The binder covers a patch of the phosphocarrier protein HPr from Desulfobulbaceae where helices expose hydrophobic side chains beside a polar, charged strand. The binder is a nanobody. None of its versions was made or tested, so every structure and binding effect described here is a prediction.

Target sequence: MTVLQKEMKVGIHCGVHGRVAVKLAEIAEKNKVDMEIISEKEQVNCRSILEVLGLALVQGSHICVRAEGKQAAKALITVKSLLAGQKI

Starting nanobody: QVQLQESGGGLVQAGGSLRLSCAASGSTSGIATMGWYRQAPGKEREFVAGITSAGRTFYADSVKGRFTISRDNAKNTVYLQMNSLKPEDTAVYYCAVVLRRYNPDLGYYYRSGAYWGQGTQVTVSS

Predicted starting complex, target first:
């Protein structure tokens, strides 16, 4: 089982709002990965929209995203694009 | 152990309104984000709305402008005001809460996954 993690910066102007949290959950589900965000000693599961929203991530937040599964690399690339404000 | 009790569901005509309530009881220390999901027959459960302990609100695109989430932290209760209801809003609505826990072995706070209520039926007739 592949475990990868990458540091990322939130580039979305309004931060990680509801639509972004939904897309994070979808990326984890679609790629069949266990995926977590770690931010300032807070760890949340990306499949849980309520956990992700609770981080209240804003533009410029530095986070670590960890993914476990065969498609972990693809998932992390997609998350990085999403958080940069790119079309995914 | 957290117990969640939803109320306020029922049958309503299209264009009507309902207000759902969900009270959390039991081991309620550390309740962080509260929210609502819904599940229509034959479909997967989907996010509807969430509210943080600080009062920041989030909505699914399909309900924005029609639904309003609020909470009473003293009562550990979350509300969903549903206006301009449509037949496609027909679903079982589930209350969910997330607890914030500290993991002393890892030195991190984590959310123990969402705790769920048993659901309340909302039926919107045309």
């Amino acid at each position: 089982m592949t475990v990868l993690q990458k540091e990322m910066k939130v580039g979305i102007h309004c931060g990680v709002h509801g639509r972004v949290a939904v897309k994070l959950a979808e990326i984890a589900e679609k790629n069949k990965v266990d995926m977590e965000i770690i931010s300032e000693k807070e760890q949340v599961n990306c499949r849980s929209i309520l956990e992700v929203l609770g981080l209240a991530l804003v533009q410029g937040s530095h986070i670590c995203v960890r993914a476990e599964g065969k498609q972990a690399a693809k998932a992390l690339i997609t998350v990085k694009s999403l958080l940069a404000g790119q079309k995914i | 152990q957290v117990q969640l009790q939803e109320s306020g569901g029922g049958l309503v005509q299209a264009g009507g309104s309902l207000r759902l309530s969900c009270a959390a009881s039991g081991s309620t220390s550390g309740i962080a984000t509260m929210g609502w999901y819904r599940q229509a027959p034959g479909k997967e459960r989907e996010f509807v709305a969430g509210i943080t302990s600080a009062g920041r609100t989030f909505y699914a695109d399909s309900v924005k402008g029609r639904f309003t989430i609020s909470r009473d932290n003293a009562k550990n209760t979350v509300y969903l005001q549903m206006n301009s209801l449509k037949p496609e809003d027909t679903a079982v609505y589930y209350c969910a809460v997330v607890l914030r826990r500290y993991n002393p072995d890892l030195g991190y706070y984590y959310r123990s996954g969402a705790y769920w209520g048993q659901g309340t039926q909302v039926t919107v007739s045309s």

Residues are numbered sequentially along each chain, not by an antibody scheme. At the start, the binder's Thr33 in CDR1, framework residues Tyr37 and Phe47, and Val98 in CDR3 gather around the target's Ile49, Leu50 and Leu53. Phe58 in CDR2 rests against target His17, Gly18 and Leu53. Along the strand, binder Tyr109 makes backbone hydrogen bonds with Lys41 and Gln43, while binder Arg100 and Arg111 form salt bridges with Glu42. Each variant is built on the running best and compared with it.

## Position 107

What happens on changing glycine 107 to methionine in the binder's CDR3? Predicted affinity stays about the same. Glycine only grazes target Lys41, and the much longer methionine does no more, although binder Phe47 picks up contact with target Leu50. The starting design remains the running best.

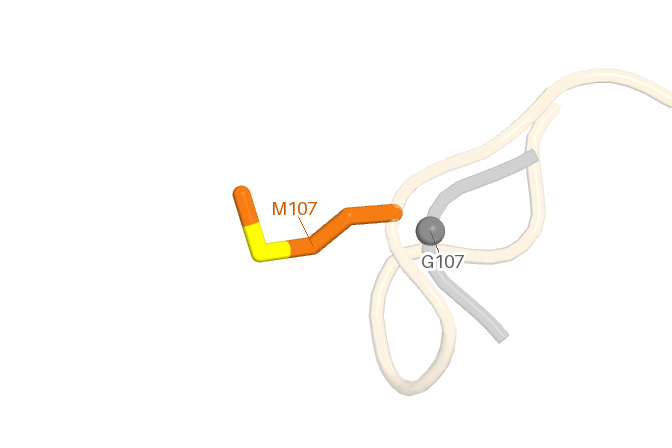
Glycine 107 to methionine, with the old residue gray and the new one orange; target residues, blue in close-ups, are too distant to appear here. The close-ups each come from a single predicted structure, whose polar contacts are dashed; the text goes by what most predictions agree on, which may be fewer bonds.

## Positions 107 and 108

How does the binder fare with glycine 107 to serine plus tyrosine 108 to leucine? The modelled interface improves greatly, and both swaps enter the running best.

Ser107 still only brushes target Lys41. Where Tyr108 lay against target Ile38 and Lys41, Leu108 lies against Lys41 and Gln43, and binder Arg111 loses its backbone hydrogen bond to Gln43. Leucine may fit the carbon stems of these polar side chains better, or serine may steady the loop, but neither swap can take sole credit.

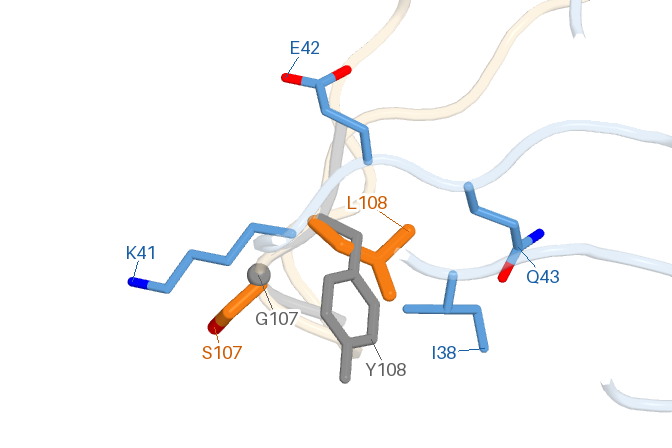
Tyrosine 108 to leucine and glycine 107 to serine, with target Ile38, Lys41, Glu42 and Gln43.

## Position 35

What follows from changing glycine 35 to tyrosine in CDR1? Predicted affinity decreases sharply, so glycine stays. It sits just within reach of target Leu50, and with tyrosine there the binder cannot be placed reliably. A bulky ring probably takes up space that Leu50 needs.

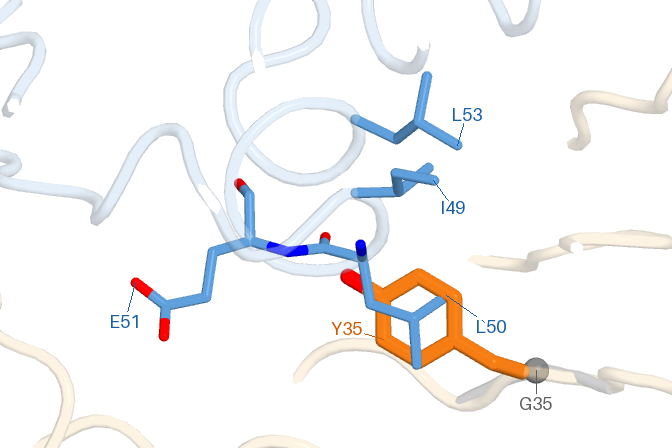
Glycine 35 to tyrosine, laid onto the earlier pose beside target Ile49, Leu50, Glu51 and Leu53.

## Position 110

What does tyrosine 110 to isoleucine do in CDR3? The modelled interface deteriorates, and the swap is dropped. Either side chain only skims target Gln43. Binder Arg111 regains its backbone bond to Gln43, while binder Thr33 loses a hydrogen bond that it makes to the Leu50 backbone in the running best. The effect may be indirect, through the shape of the loop.

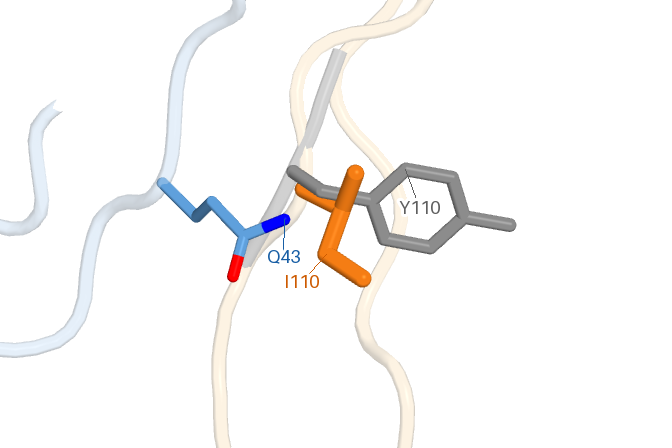
Tyrosine 110 to isoleucine, beside target Gln43.

## Position 58

How does phenylalanine 58 to proline play out in CDR2? It brings a large decrease in predicted affinity and is not kept. Phenylalanine spans target His17 and Leu53, whereas proline retains only Leu53, and binder Leu108 also loses touch with target Gln43. The missing ring is a plausible cause, and proline's constrained backbone may add to the cost.

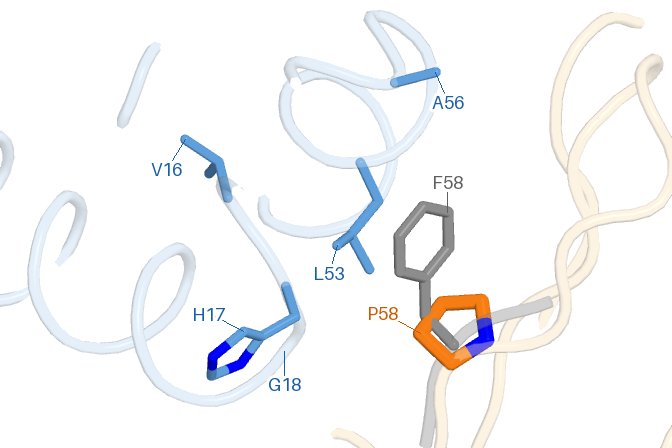
Phenylalanine 58 to proline, with target His17, Gly18 and Leu53.

## Positions 33 and 111

What if threonine 33 to valine in CDR1 accompanies arginine 111 to serine in CDR3? The modelled interface deteriorates badly, leaving the running best unchanged.

Valine still touches target Leu50 but lacks the hydroxyl that bonded to its backbone. Serine gives up arginine's salt bridge with target Glu42 and its contact with Val44, while staying against Glu51 and adding a hydrogen bond to it. This pair alone cannot show which loss matters more.

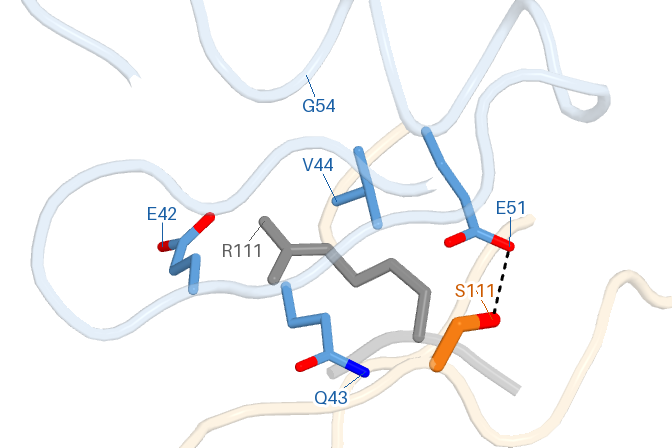
Arginine 111 to serine, with target Glu42, Val44 and Glu51.

## Position 100

Where does arginine 100 to asparagine, in CDR3, leave the design? Predicted affinity decreases steeply, and arginine is retained. It forms a salt bridge with target Glu42, and the asparagine variant has no dependable binding pose. Shorter and uncharged, asparagine presumably cannot stand in for that pairing.

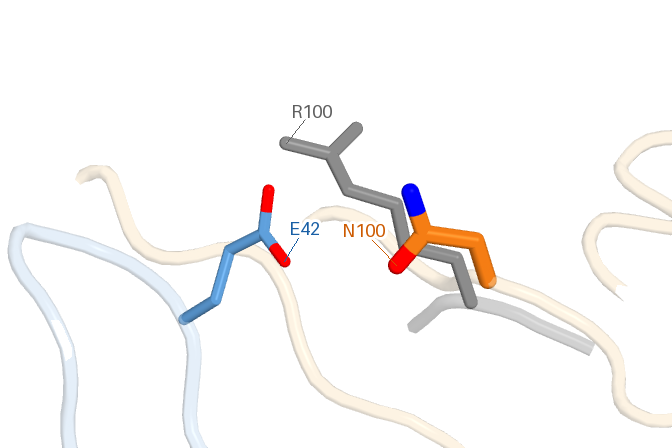
Arginine 100 to asparagine, near target Glu42.

## Positions 108 and 111

What comes of combining leucine 108 to arginine with arginine 111 to serine? Predicted affinity is essentially unchanged, and the running best stands.

Arg108 keeps the contacts with target Lys41 and Gln43, reaches Ile38 and hydrogen bonds to Gln43. Ser111 again trades the Glu42 salt bridge and Val44 contact for a hydrogen bond to Glu51. Gains may offset losses, or Arg111 may contribute little, which would point to the Thr33 swap as the earlier problem.

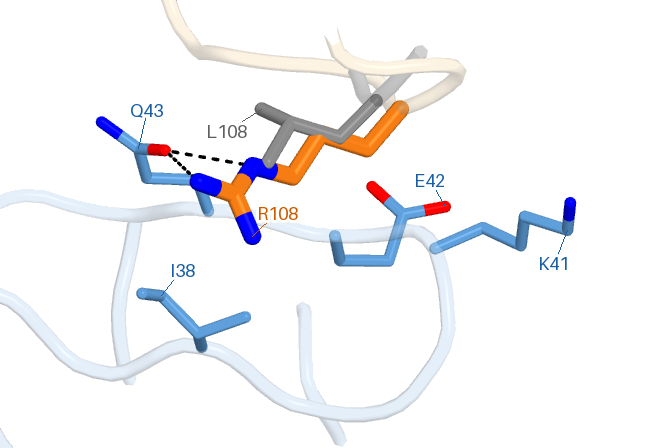
Leucine 108 to arginine, with target Ile38, Lys41, Glu42 and Gln43.

## Positions 96 and 110

How does CDR3 respond to alanine 96 to leucine together with tyrosine 110 to valine? The modelled interface deteriorates severely, and both swaps are discarded. Ala96 had only marginal contact with target Leu50, as did Tyr110 with Gln43, yet the variant's placement becomes uncertain. Leucine may crowd the space near Leu50, though replacing Tyr110 has already carried a cost by itself.

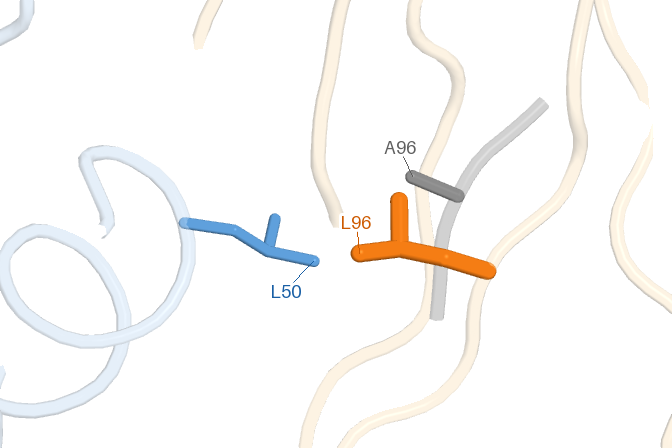
Alanine 96 to leucine, near target Leu50.

## Position 58 again

What is the effect of phenylalanine 58 to tyrosine? Predicted affinity increases, and Tyr58 joins the running best. Tyrosine keeps the aromatic ring against target His17 and Leu53, a span that proline could not cover. Its hydroxyl may suit the partly polar surroundings of the histidine, but no new contact appears to explain the gain.

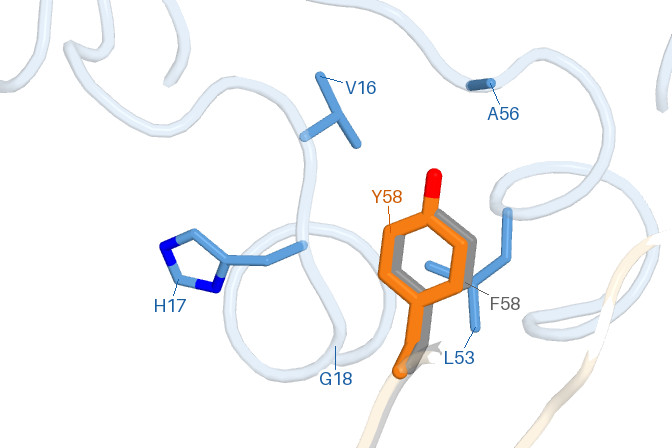
Phenylalanine 58 to tyrosine, with target His17, Gly18 and Leu53.

## Positions 35 and 100

What happens when glycine 35 to aspartate is paired with arginine 100 to asparagine? Predicted affinity decreases greatly, and neither swap is carried forward. No trustworthy pose emerges. Asparagine alone had the same effect, probably by removing the salt bridge to target Glu42, so any further cost of placing a charge beside the hydrophobic Leu50 is hidden.

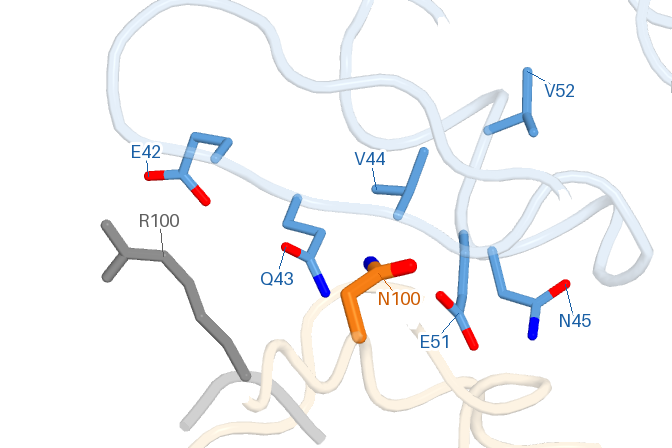
Arginine 100 to asparagine, laid onto the earlier pose near target Glu42, Gln43, Val44 and Glu51.

## Positions 108 and 110

How do leucine 108 to isoleucine and tyrosine 110 to asparagine work together? The modelled interface deteriorates sharply, so the pair is set aside.

Ile108 meets target Lys41 and Gln43 as leucine did, and position 110 stays at the fringe of Gln43. Binder Phe47 and Val98 even gain contact with target Leu50, and Arg111 recovers its backbone bond to Gln43. These contacts do not account for the result.

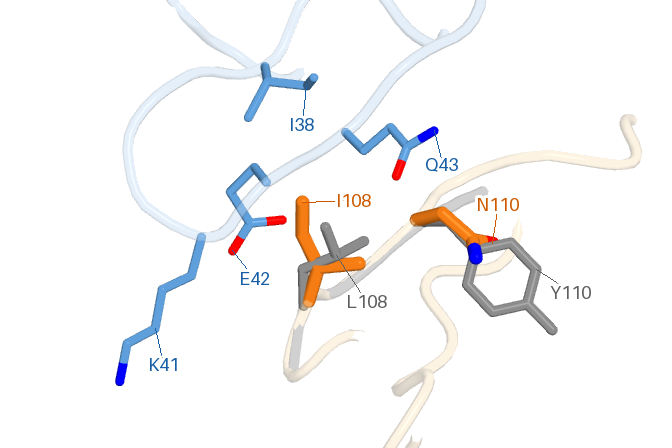
Leucine 108 to isoleucine and tyrosine 110 to asparagine, with target Ile38, Lys41, Glu42 and Gln43.

## Position 110 again

What about tyrosine 110 to arginine on its own? Predicted affinity decreases, and tyrosine stays. Like tyrosine, arginine hardly reaches target Gln43. The same three contacts appear elsewhere as in the previous variant, while binder Thr33 loses its hydrogen bond to the Leu50 backbone. As with isoleucine, distant changes suggest that Tyr110 helps set how the binder sits.

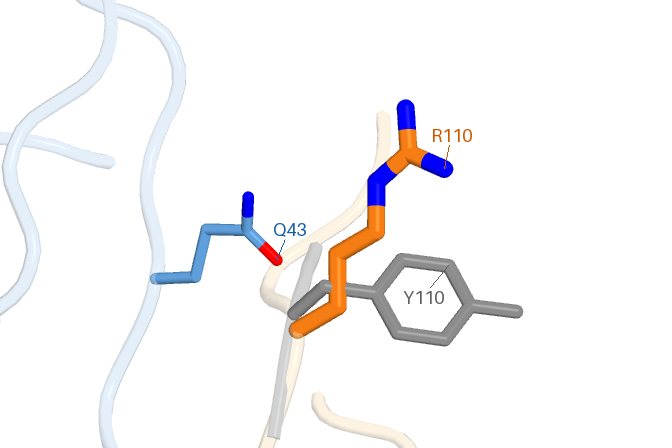
Tyrosine 110 to arginine, beside target Gln43.

## Positions 35 and 97

What results from glycine 35 to tyrosine alongside valine 97 to tyrosine in CDR3? There is a large deterioration in the modelled interface, and the running best holds. Both original residues lie at the edge of target Leu50, and the variant has no reliable pose. Tyr35 did as much alone, so the part played by Tyr97 is unknown.

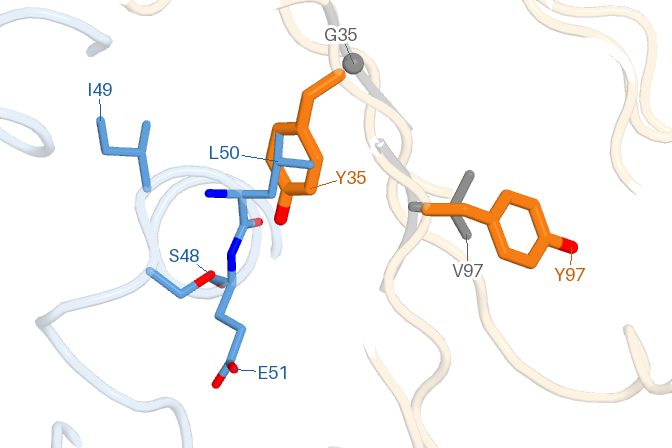
Glycine 35 to tyrosine and valine 97 to tyrosine, laid onto the earlier pose by target Ser48, Ile49, Leu50 and Glu51.

## Positions 35 and 56

How does the binder take glycine 35 to alanine with arginine 56 to threonine in CDR2? Predicted affinity decreases by a wide margin, and both swaps are left behind.

Gly35 had only glancing contact with target Leu50, and Arg56 with Cys14, Ala56 and Val58. After the swaps, the binder cannot be positioned with confidence. Even a methyl group may be too much at position 35, although the loss of Arg56 could also be responsible.

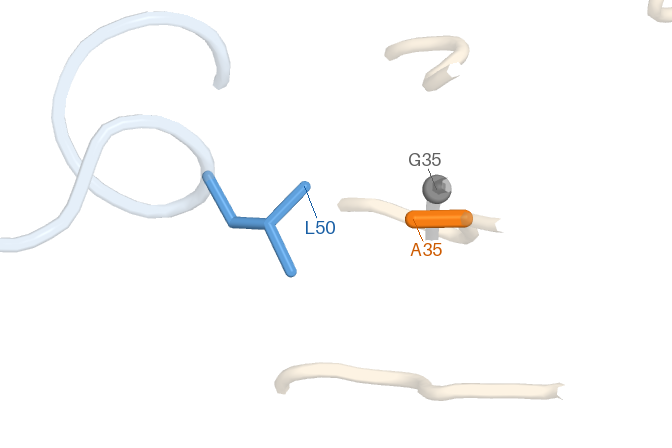
Glycine 35 to alanine, near target Leu50.

## Positions 107 and 110

What do serine 107 to alanine and tyrosine 110 to serine bring? The modelled interface deteriorates, and neither is adopted. Before and after, the two positions make only faint contact with target Lys41 and Gln43 respectively, while binder Val98 gains contact with Leu50. The contacts offer no explanation, but the outcome matches the other variants lacking Tyr110.

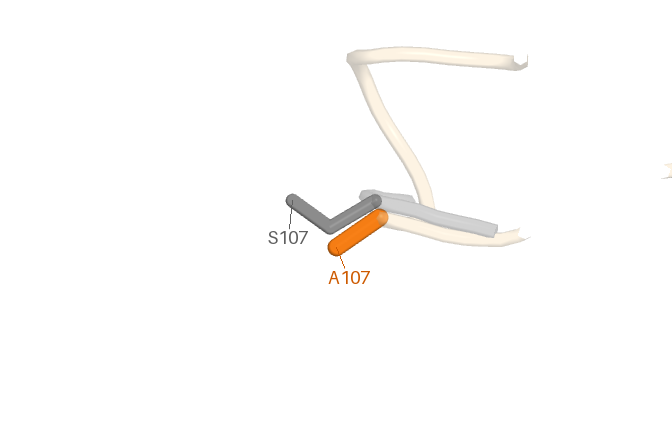
Serine 107 to alanine, with no target residue near enough to be drawn.

## Positions 111 and 114

Where do arginine 111 to serine and alanine 114 to aspartate, both in CDR3, lead? Predicted affinity increases, and both swaps pass into the running best.

Ser111 stays against target Glu51 but gives up Glu42 and Val44. Alanine had no lasting target contact, whereas Asp114 hydrogen bonds to Ser48, despite lying near the like charge of Glu51. Binder Val98 also gains contact with Leu50. Since Ser111 brought no gain in its other pairings, the new hydrogen bond is a plausible contributor, but Asp114 is never tried alone.

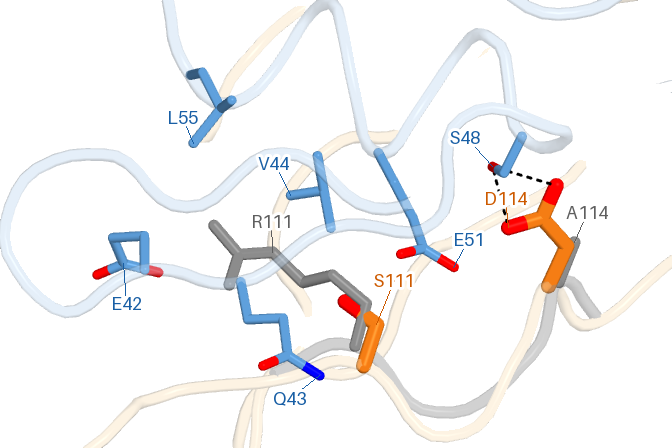
Arginine 111 to serine and alanine 114 to aspartate, with target Glu42, Val44, Ser48 and Glu51.

## What the predictions favor

The best design overall carries Tyr58, Ser107, Leu108, Ser111 and Asp114. Its predicted affinity is far above that of the start, and its interface is modelled with confidence.

Final nanobody: QVQLQESGGGLVQAGGSLRLSCAASGSTSGIATMGWYRQAPGKEREFVAGITSAGRTYYADSVKGRFTISRDNAKNTVYLQMNSLKPEDTAVYYCAVVLRRYNPDLSLYYSSGDYWGQGTQVTVSS

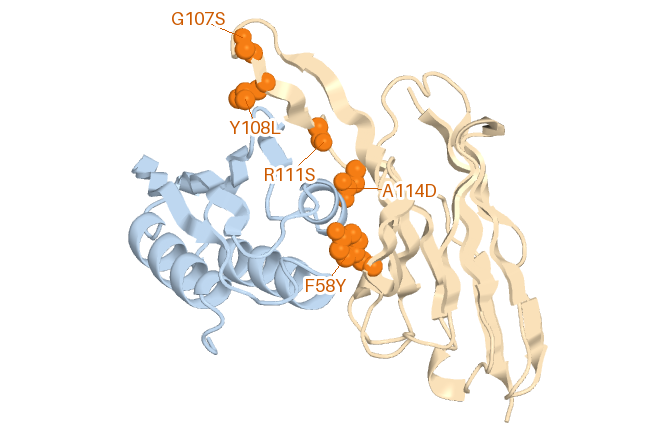
The whole final complex, with the target pale blue, the binder pale orange and the side chains that differ from the start as orange spheres.

Around the target's Ile49, Leu50 and Leu53, the predictions favor a largely hydrophobic cradle made of binder Thr33, Tyr37, Phe47 and Val98. They favor an aromatic ring at binder position 58, preferably tyrosine, across target His17 and Leu53.

Along the target's strand, they favor the long, positive Arg100 opposite Glu42, with the backbone of binder Tyr109 bonded to Lys41 and Gln43. Leucine at 108 does well beside Ser107. At the rim, the final model pairs binder Asp61 with target Arg19 and Asp114 with Ser48, and in that setting a small serine serves at 111.

The changes to avoid are proline at 58, loss of the arginine at 100, and replacement of Tyr110, which scarcely meets the target yet is missed in every variant without it. Added bulk beside target Leu50 is also disfavored, most clearly at binder Gly35 and possibly at Ala96 and Val97.